# A minibinder interface on a bacterial TIR domain protein

The target is a TIR domain-containing protein from Bacillota, annotated as CD-NTase-associated protein 12/Pycsar effector. The sequence may represent just one domain.

Target sequence: MNSRELLELEQNPYILLFLDNLYKKRICEYHDLFNSWTNCFIEAGIQVFIVKKEIKDKRDLNPNFIYIDSCDNEVYSDFHIYQKKSIFGKEQIIYKSCFFVIYESKILKEFKRINQLTLEKALFLAIDKKNEKNNKKIKKMIDMNKKL

The binder has 70 residues and starts from this sequence: SDKDFPNFLALAIREFKELAAQGLPLTRRIVERLVREARVNYAELKAAGASDEELARGAKEFTRRFYARL

Here is the predicted structure of the unmutated complex.
Amino acid sequence: MNSRELLELEQNPYILLFLDNLYKKRICEYHDLFNSWTNCFIEAGIQVFIVKKEIKDKRDLNPNFIYIDSCDNEVYSDFHIYQKKSIFGKEQIIYKSCFFVIYESKILKEFKRINQLTLEKALFLAIDKKNEKNNKKIKKMIDMNKKL
Amino acid sequence: SDKDFPNFLALAIREFKELAAQGLPLTRRIVERLVREARVNYAELKAAGASDEELARGAKEFTRRFYARL
């Protein structure tokens, strides 16, 4: 999956989480955090997409999230989420966990820290953008009624 | 635990959407205020020892009061 495809996964505002880290404990903590907010995502109608390179047990997946287990190497550069390290003289690419609010093929906001505060801010932005069309429609109807 | 707050907020979002379906504009300010005030109300209910059922009822009552004050 390339970067264009990752920006065009859904018509509504959505969350794209890159869930990789040097420490397996961090991956579990971040995944558990998003899992605890599942009902908020459902009620708000905000889809979560998770990019994770290795999925060891599919029973641990959240059925309400969409998992992407591979993407093109250029994605990590385009989203500014990769880090190169030399280990025993070999170059390795290590990816940082981060997430994005995406709408209309654009990154509205990037979050480099994954915690309850940043997840709430992402939810605020996604809800606001999802209802932006409805808010404009209501305002147009009010303005038309004033002319009558 | 704090894991109950997301469920409280989910119920508030559901109730707010049902009320707002009648045409109230949702702005960033309103959404931010909803979440901030939901956290305060949740904290008060948890401090009072609210059960899961009392939290669910509390989310509806909070949201209806919040909506009425808009």

The site is helical and spans two stretches of the target, D32 to A44 and Q116 to N131. Binder helix 1 lies mainly against the first, and helix 2 against the second. Nothing here has been assayed: all structures and effects on binding are model predictions. Each step makes one or more replacements in the reference, the best design so far.

## Helix 2 and its acidic neighbours

Step 1 combines R28L and R39Q. Judged against the reference, the pair confers diminished predicted binding. The binder's arginines form salt bridges with target D128 and E120, respectively. Leucine keeps only side-chain contact with D128, losing a backbone hydrogen bond too, while glutamine hydrogen-bonds to E120. Lost charge pairing is a plausible cause, but neither position is tested alone.

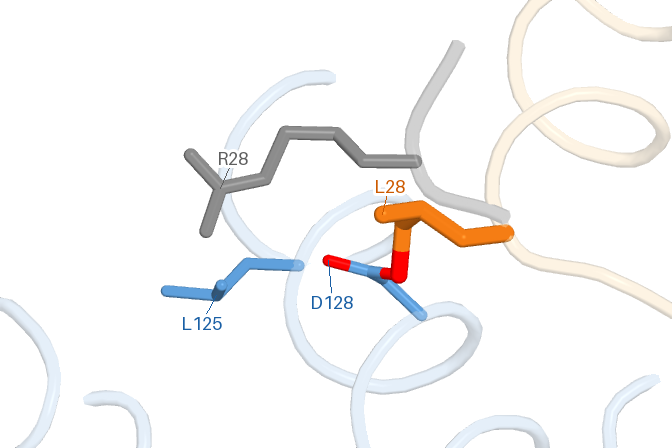
R28L near target L125 and D128, with the old side chain gray, the new one orange and target residues blue. The close-ups each come from a single predicted structure, whose polar contacts are dashed; some don't hold up in repeat predictions, and the text doesn't count them.

## The middle of helix 1

Step 2 makes I13V, and predicted binding goes down sharply. Binder I13 rests against target E43, whereas the valine variant cannot be placed on the target with confidence. Valine is only one carbon smaller, which suggests that the reach of isoleucine matters.

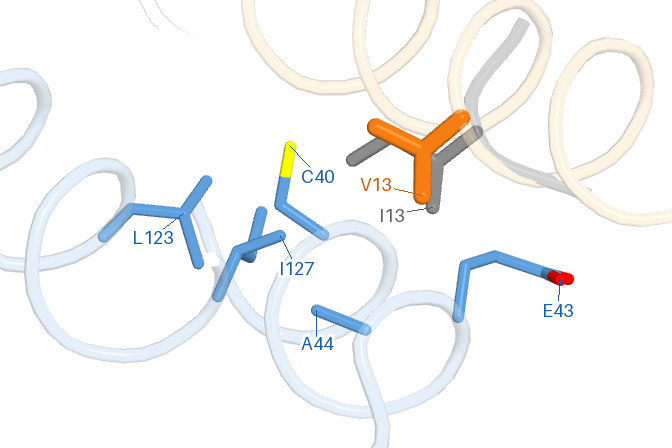
I13V beside target C40, E43, A44, L123 and I127.

Step 3 tries I13T, for which the computed strength of binding shrinks greatly. No reliable binding mode emerges. Threonine is polar as well as short, but the result with valine suggests that shortening alone is enough to spoil the fit against target E43.

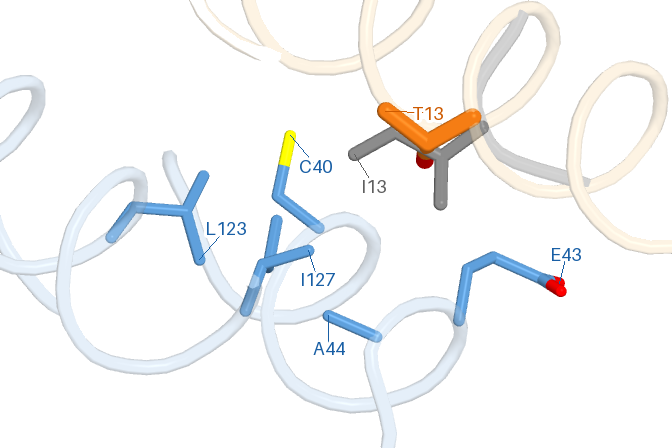
I13T laid onto the earlier pose, near target C40, E43 and A44.

## Both helices and the connecting loop

Step 4 pairs K3R with V35T and confers improved predicted binding. Binder K3 has no steady partner, while arginine grazes target S36. Threonine, similar in shape to valine, preserves the contact with target F124. Elsewhere, binder L26 shifts from target N131 to I127, binder F5 loosens from target W37, and binder R28 loses its salt bridge. These contacts do not readily explain the gain. Both replacements enter the reference.

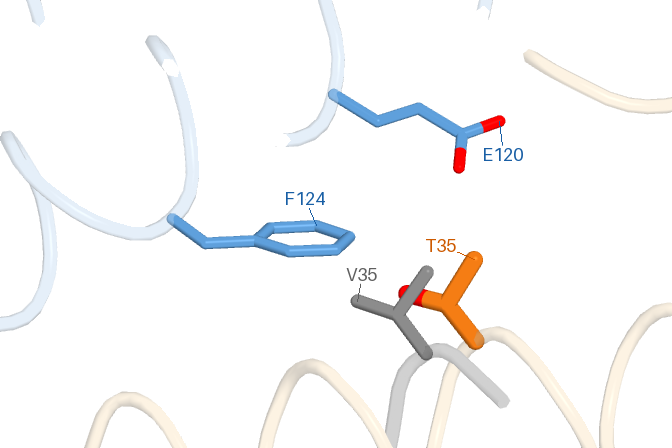
V35T beside target E120 and F124.

Step 5 combines L9E and A10I, and modelled binding falls steeply. Binder L9 lies against target W37 and C40, and binder A10 against target N39 and C40. The variant's placement is uncertain. A charge on a hydrophobic patch and extra bulk in a close contact could each be responsible.

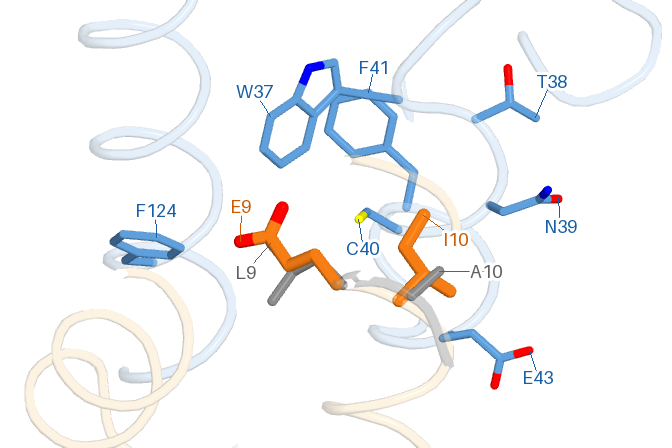
L9E and A10I laid onto the earlier pose, near target W37, N39 and C40.

Step 6 introduces A10K and V31K, and the expected strength of binding shrinks markedly. No dependable complex is obtained. Long, charged lysines replace the binder's alanine beside target N39 and C40 and its valine against target F124. Either may be too large or too polar for its place.

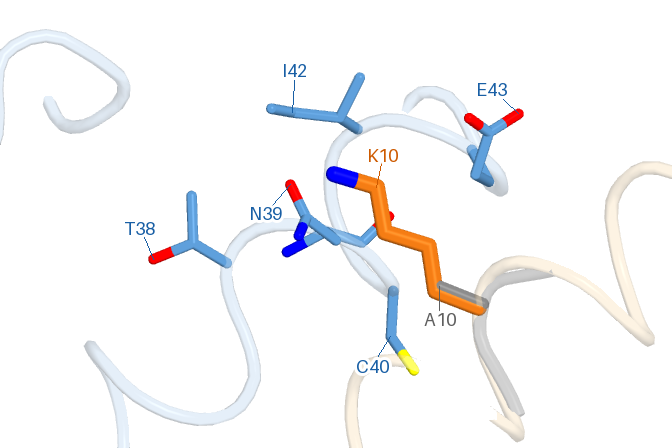
A10K laid onto the earlier pose, near target N39, C40 and E43.

Step 7 repeats I13V on the reference from step 4, and it again confers greatly diminished predicted binding. Without isoleucine against target E43, the binder's position is once more unresolved, so the preference holds in both backgrounds.

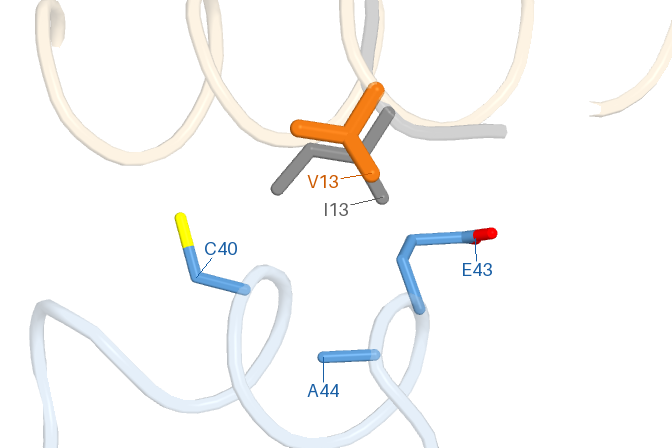
I13V beside target C40, E43 and A44.

Step 8 combines F5M and K17Y, and predicted binding stays about where it was. Binder F5 only brushes target W37, and methionine finds no steady partner. Tyrosine trades the hydrogen bond from binder K17 to the target's E43 backbone for glancing contacts with target E43, A44, I127 and N131. Both positions seem tolerant, although opposing effects could cancel. The reference is kept.

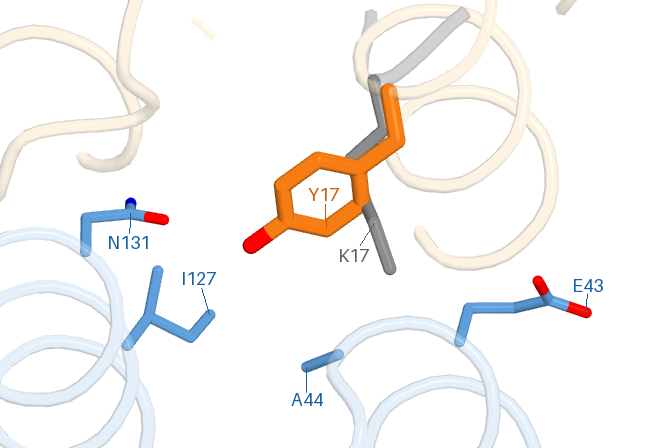
K17Y near target E43, A44, I127 and N131.

Step 9 makes L26Y in the loop, and the computed strength of binding shrinks. The binder's leucine touches target I127; tyrosine instead lies against target N131 and forms a backbone hydrogen bond with it. Binder P6 also loses contact with target S36. The larger ring may shift the binder at a cost the new bond does not repay.

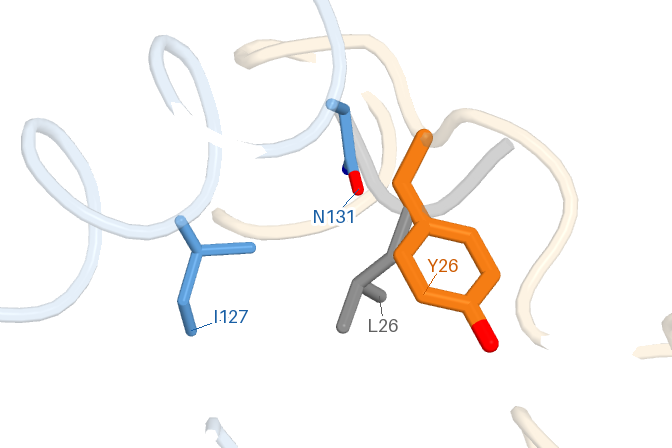
L26Y beside target I127 and N131.

## The contact face of helix 1

Step 10 pairs P6M with R14N and confers much diminished predicted binding. In the reference, binder P6 sits against target S36 and W37, and binder R14 forms a salt bridge with target E43. The variant, lacking both the compact ring and the charge, has no well-defined placement. The two effects are not separated here.

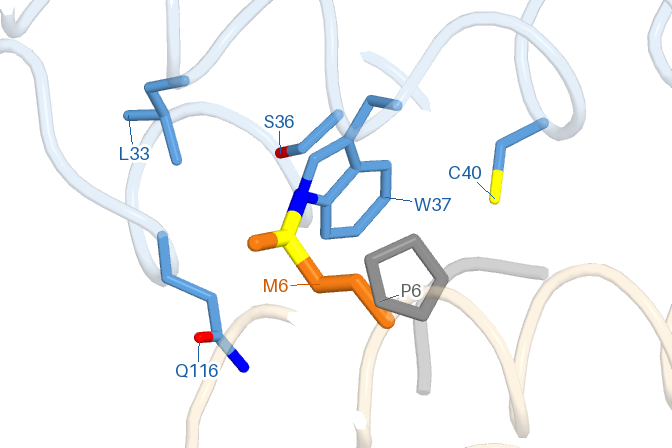
P6M near target L33, S36, W37, C40 and Q116.

Step 11 makes A10P, and modelled binding goes down sharply. Alanine fits against target N39 and C40, but with proline the docking is unreliable. Proline lacks the amide hydrogen needed within a helix, so it may distort helix 1 as well as crowd the contact.

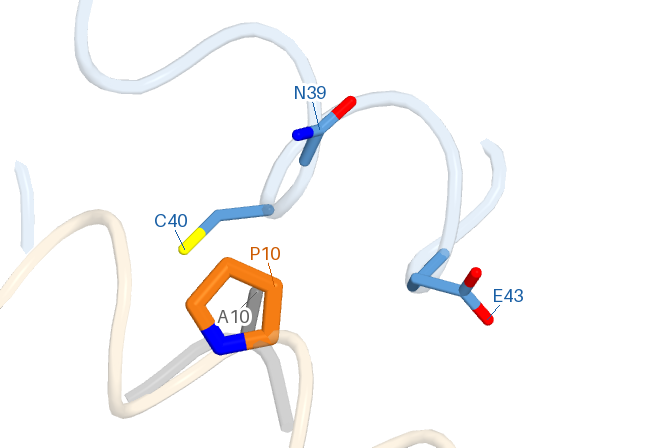
A10P beside target N39, C40 and E43.

Step 12 makes A10G, and the predicted strength of binding grows. Glycine only skims target N39, C40 and E43, but binder R3, I13 and K17 gain contacts with target L33, C40 and E43, respectively. Binder P6 loses target S36, binder L26 loses target I127, and binder R28 gives up its backbone hydrogen bond. Glycine usually destabilises helices, yet removing the methyl group may let this one settle closer to the target. A10G joins the reference.

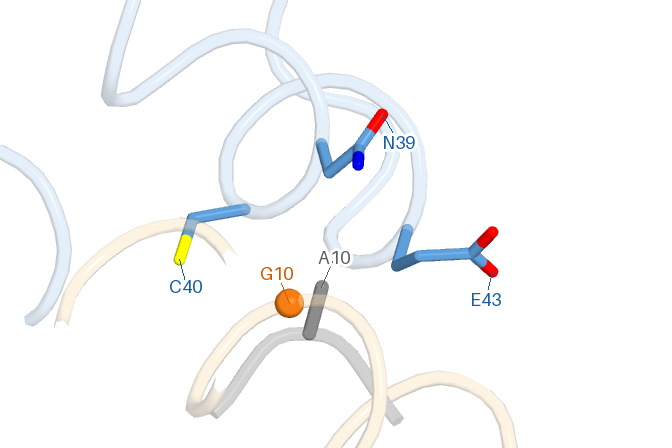
A10G beside target N39, C40 and E43.

Step 13 combines R3K and F5P, which confer greatly diminished predicted binding. Binder R3 now touches target D32 and L33, while binder F5 has no steady contact. The variant cannot be positioned reliably. Lysine was compatible with docking in the starting design, so proline disturbing the helix is a reasonable, unproven suspect.

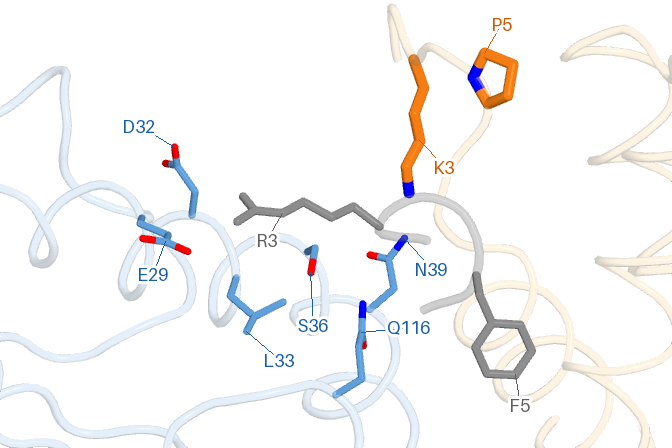
R3K and F5P laid onto the earlier pose, near target D32, L33, S36 and Q116.

Step 14 introduces P6V and G10N, and expected binding drops far. No trustworthy arrangement is found. Valine replaces the binder's proline against target W37 and Q116, and asparagine adds bulk where glycine approaches target N39 and C40. Crowding would fit the other results at position 10, though valine may contribute.

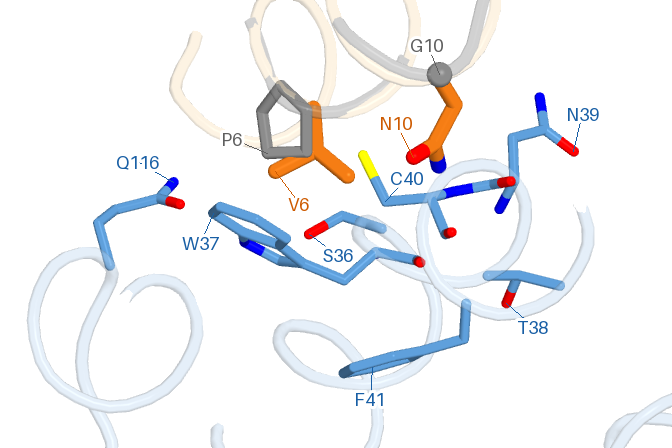
P6V and G10N laid onto the earlier pose, near target S36, W37, N39 and C40.

Step 15 tests R14N alone, and the computed strength of binding shrinks greatly. Asparagine still touches target E43 but, being short and neutral, cannot form arginine's salt bridge. This points to the charge pair as important and could account for step 10.

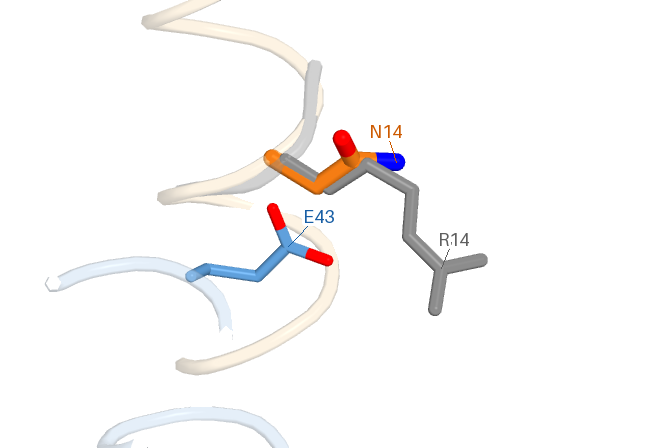
R14N beside target E43.

Step 16 pairs R3M with L9E and confers much diminished predicted binding. The binder's placement is again doubtful. Methionine removes a positive charge near target D32, and glutamate replaces leucine against target W37 and C40. Sharing L9E with step 5 implicates that replacement without isolating it.

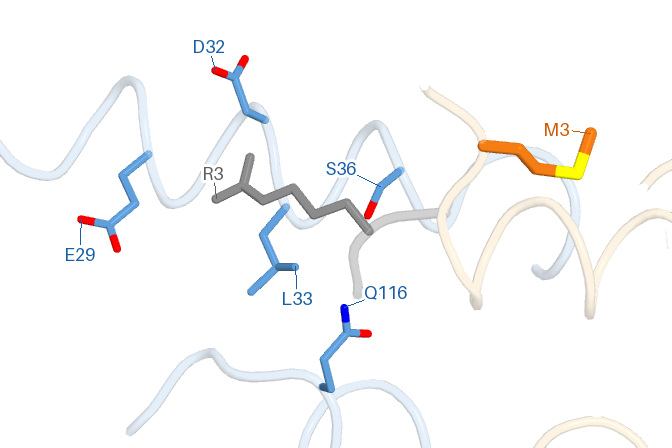
R3M laid onto the earlier pose, near target D32, L33 and S36.

Step 17 combines R3W and N7F, and modelled binding goes down. Tryptophan does not maintain arginine's contacts with target D32 and L33. Phenylalanine touches target N39 but cannot hydrogen-bond to it as binder N7 does, and binder T35 loses contact with target E120. Aromatic rings may suit this polar edge poorly.

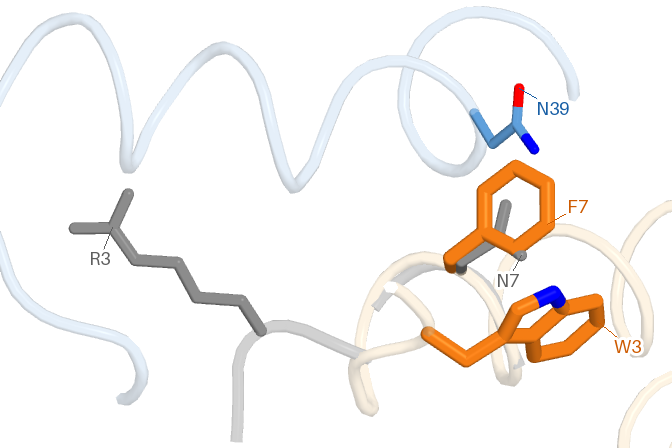
R3W and N7F near target N39, with the old binder laid onto the new pose.

## The loop and both ends of the paired helices

Step 18 makes A21G and R39E, and the predicted strength of binding grows. Binder loop position 21 has no steady target contact before or after. Glutamate gives up arginine's salt bridge with target E120 and sits near that like charge, but hydrogen-bonds to target Q116, while binder R36 takes over the bridge. Binder F5 gains contact with target Q116 and binder P6 with target S36; binder R3 loses target L33, and binder N7 loses its hydrogen bond. The exchange of partners may offset the repulsion, or glycine may relax the loop. Both replacements are carried forward.

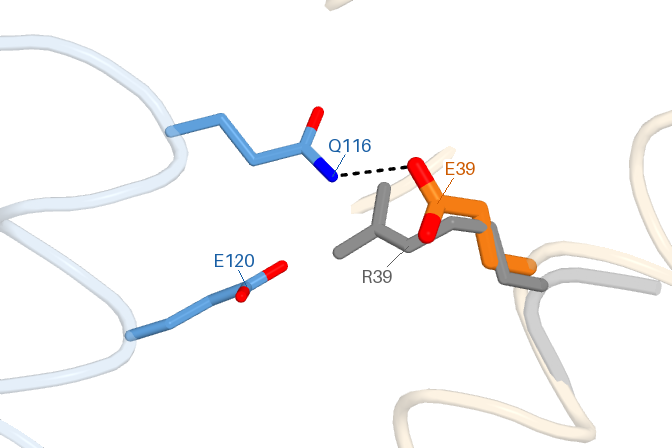
R39E beside target Q116 and E120.

Step 19 combines P6H and G10H, which confer greatly diminished predicted binding. No convincing complex results. Histidine rings probably crowd the close approach of binder P6 to target S36 and W37, or of binder G10 to target N39 and C40.

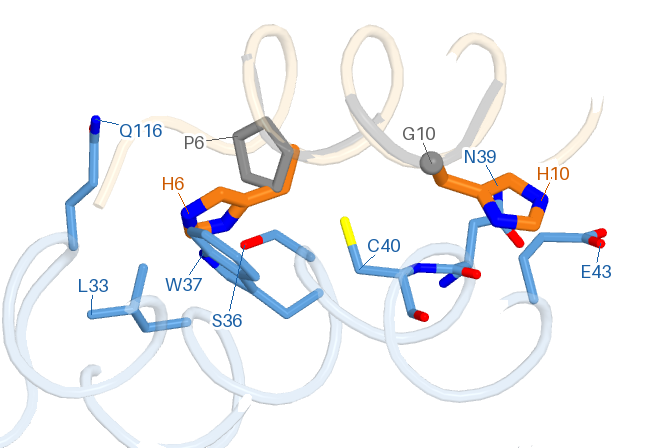
P6H and G10H laid onto the earlier pose, near target S36, W37, N39 and C40.

## The interface as a whole

The best design is that of step 18, carrying K3R, A10G, A21G, V35T and R39E. Its interface is modelled with confidence, and its predicted binding is far better than that of the start.

Final sequence: SDRDFPNFLGLAIREFKELAGQGLPLTRRIVERLTREAEVNYAELKAAGASDEELARGAKEFTRRFYARL

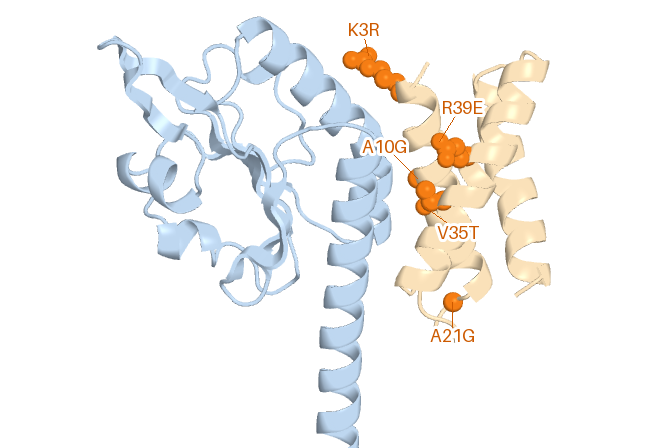
The final complex, with the target pale blue, the binder pale orange and side chains that differ from the start as orange spheres.

On helix 1, the predictions favor glycine at binder position 10, isoleucine at 13 against target C40 and E43, and arginine at 14 to pair with E43. Single replacements support these three choices. Paired replacements suggest keeping a compact proline at 6 and hydrophobic leucine at 9 against target W37, with arginine at 3 near target D32.

On helix 2, the favored design covers target F124 with binder R28, V31, E32 and T35. Binder R28 and R36 pair with target D128 and E120, and binder E39 hydrogen-bonds to target Q116, so position 39 need not be positive.

The predictions disfavor shortening binder position 13, asparagine at 14, proline at 10 and tyrosine at 26. Less directly, they argue against bulk at 6 or 10 and charge at 9 or 31.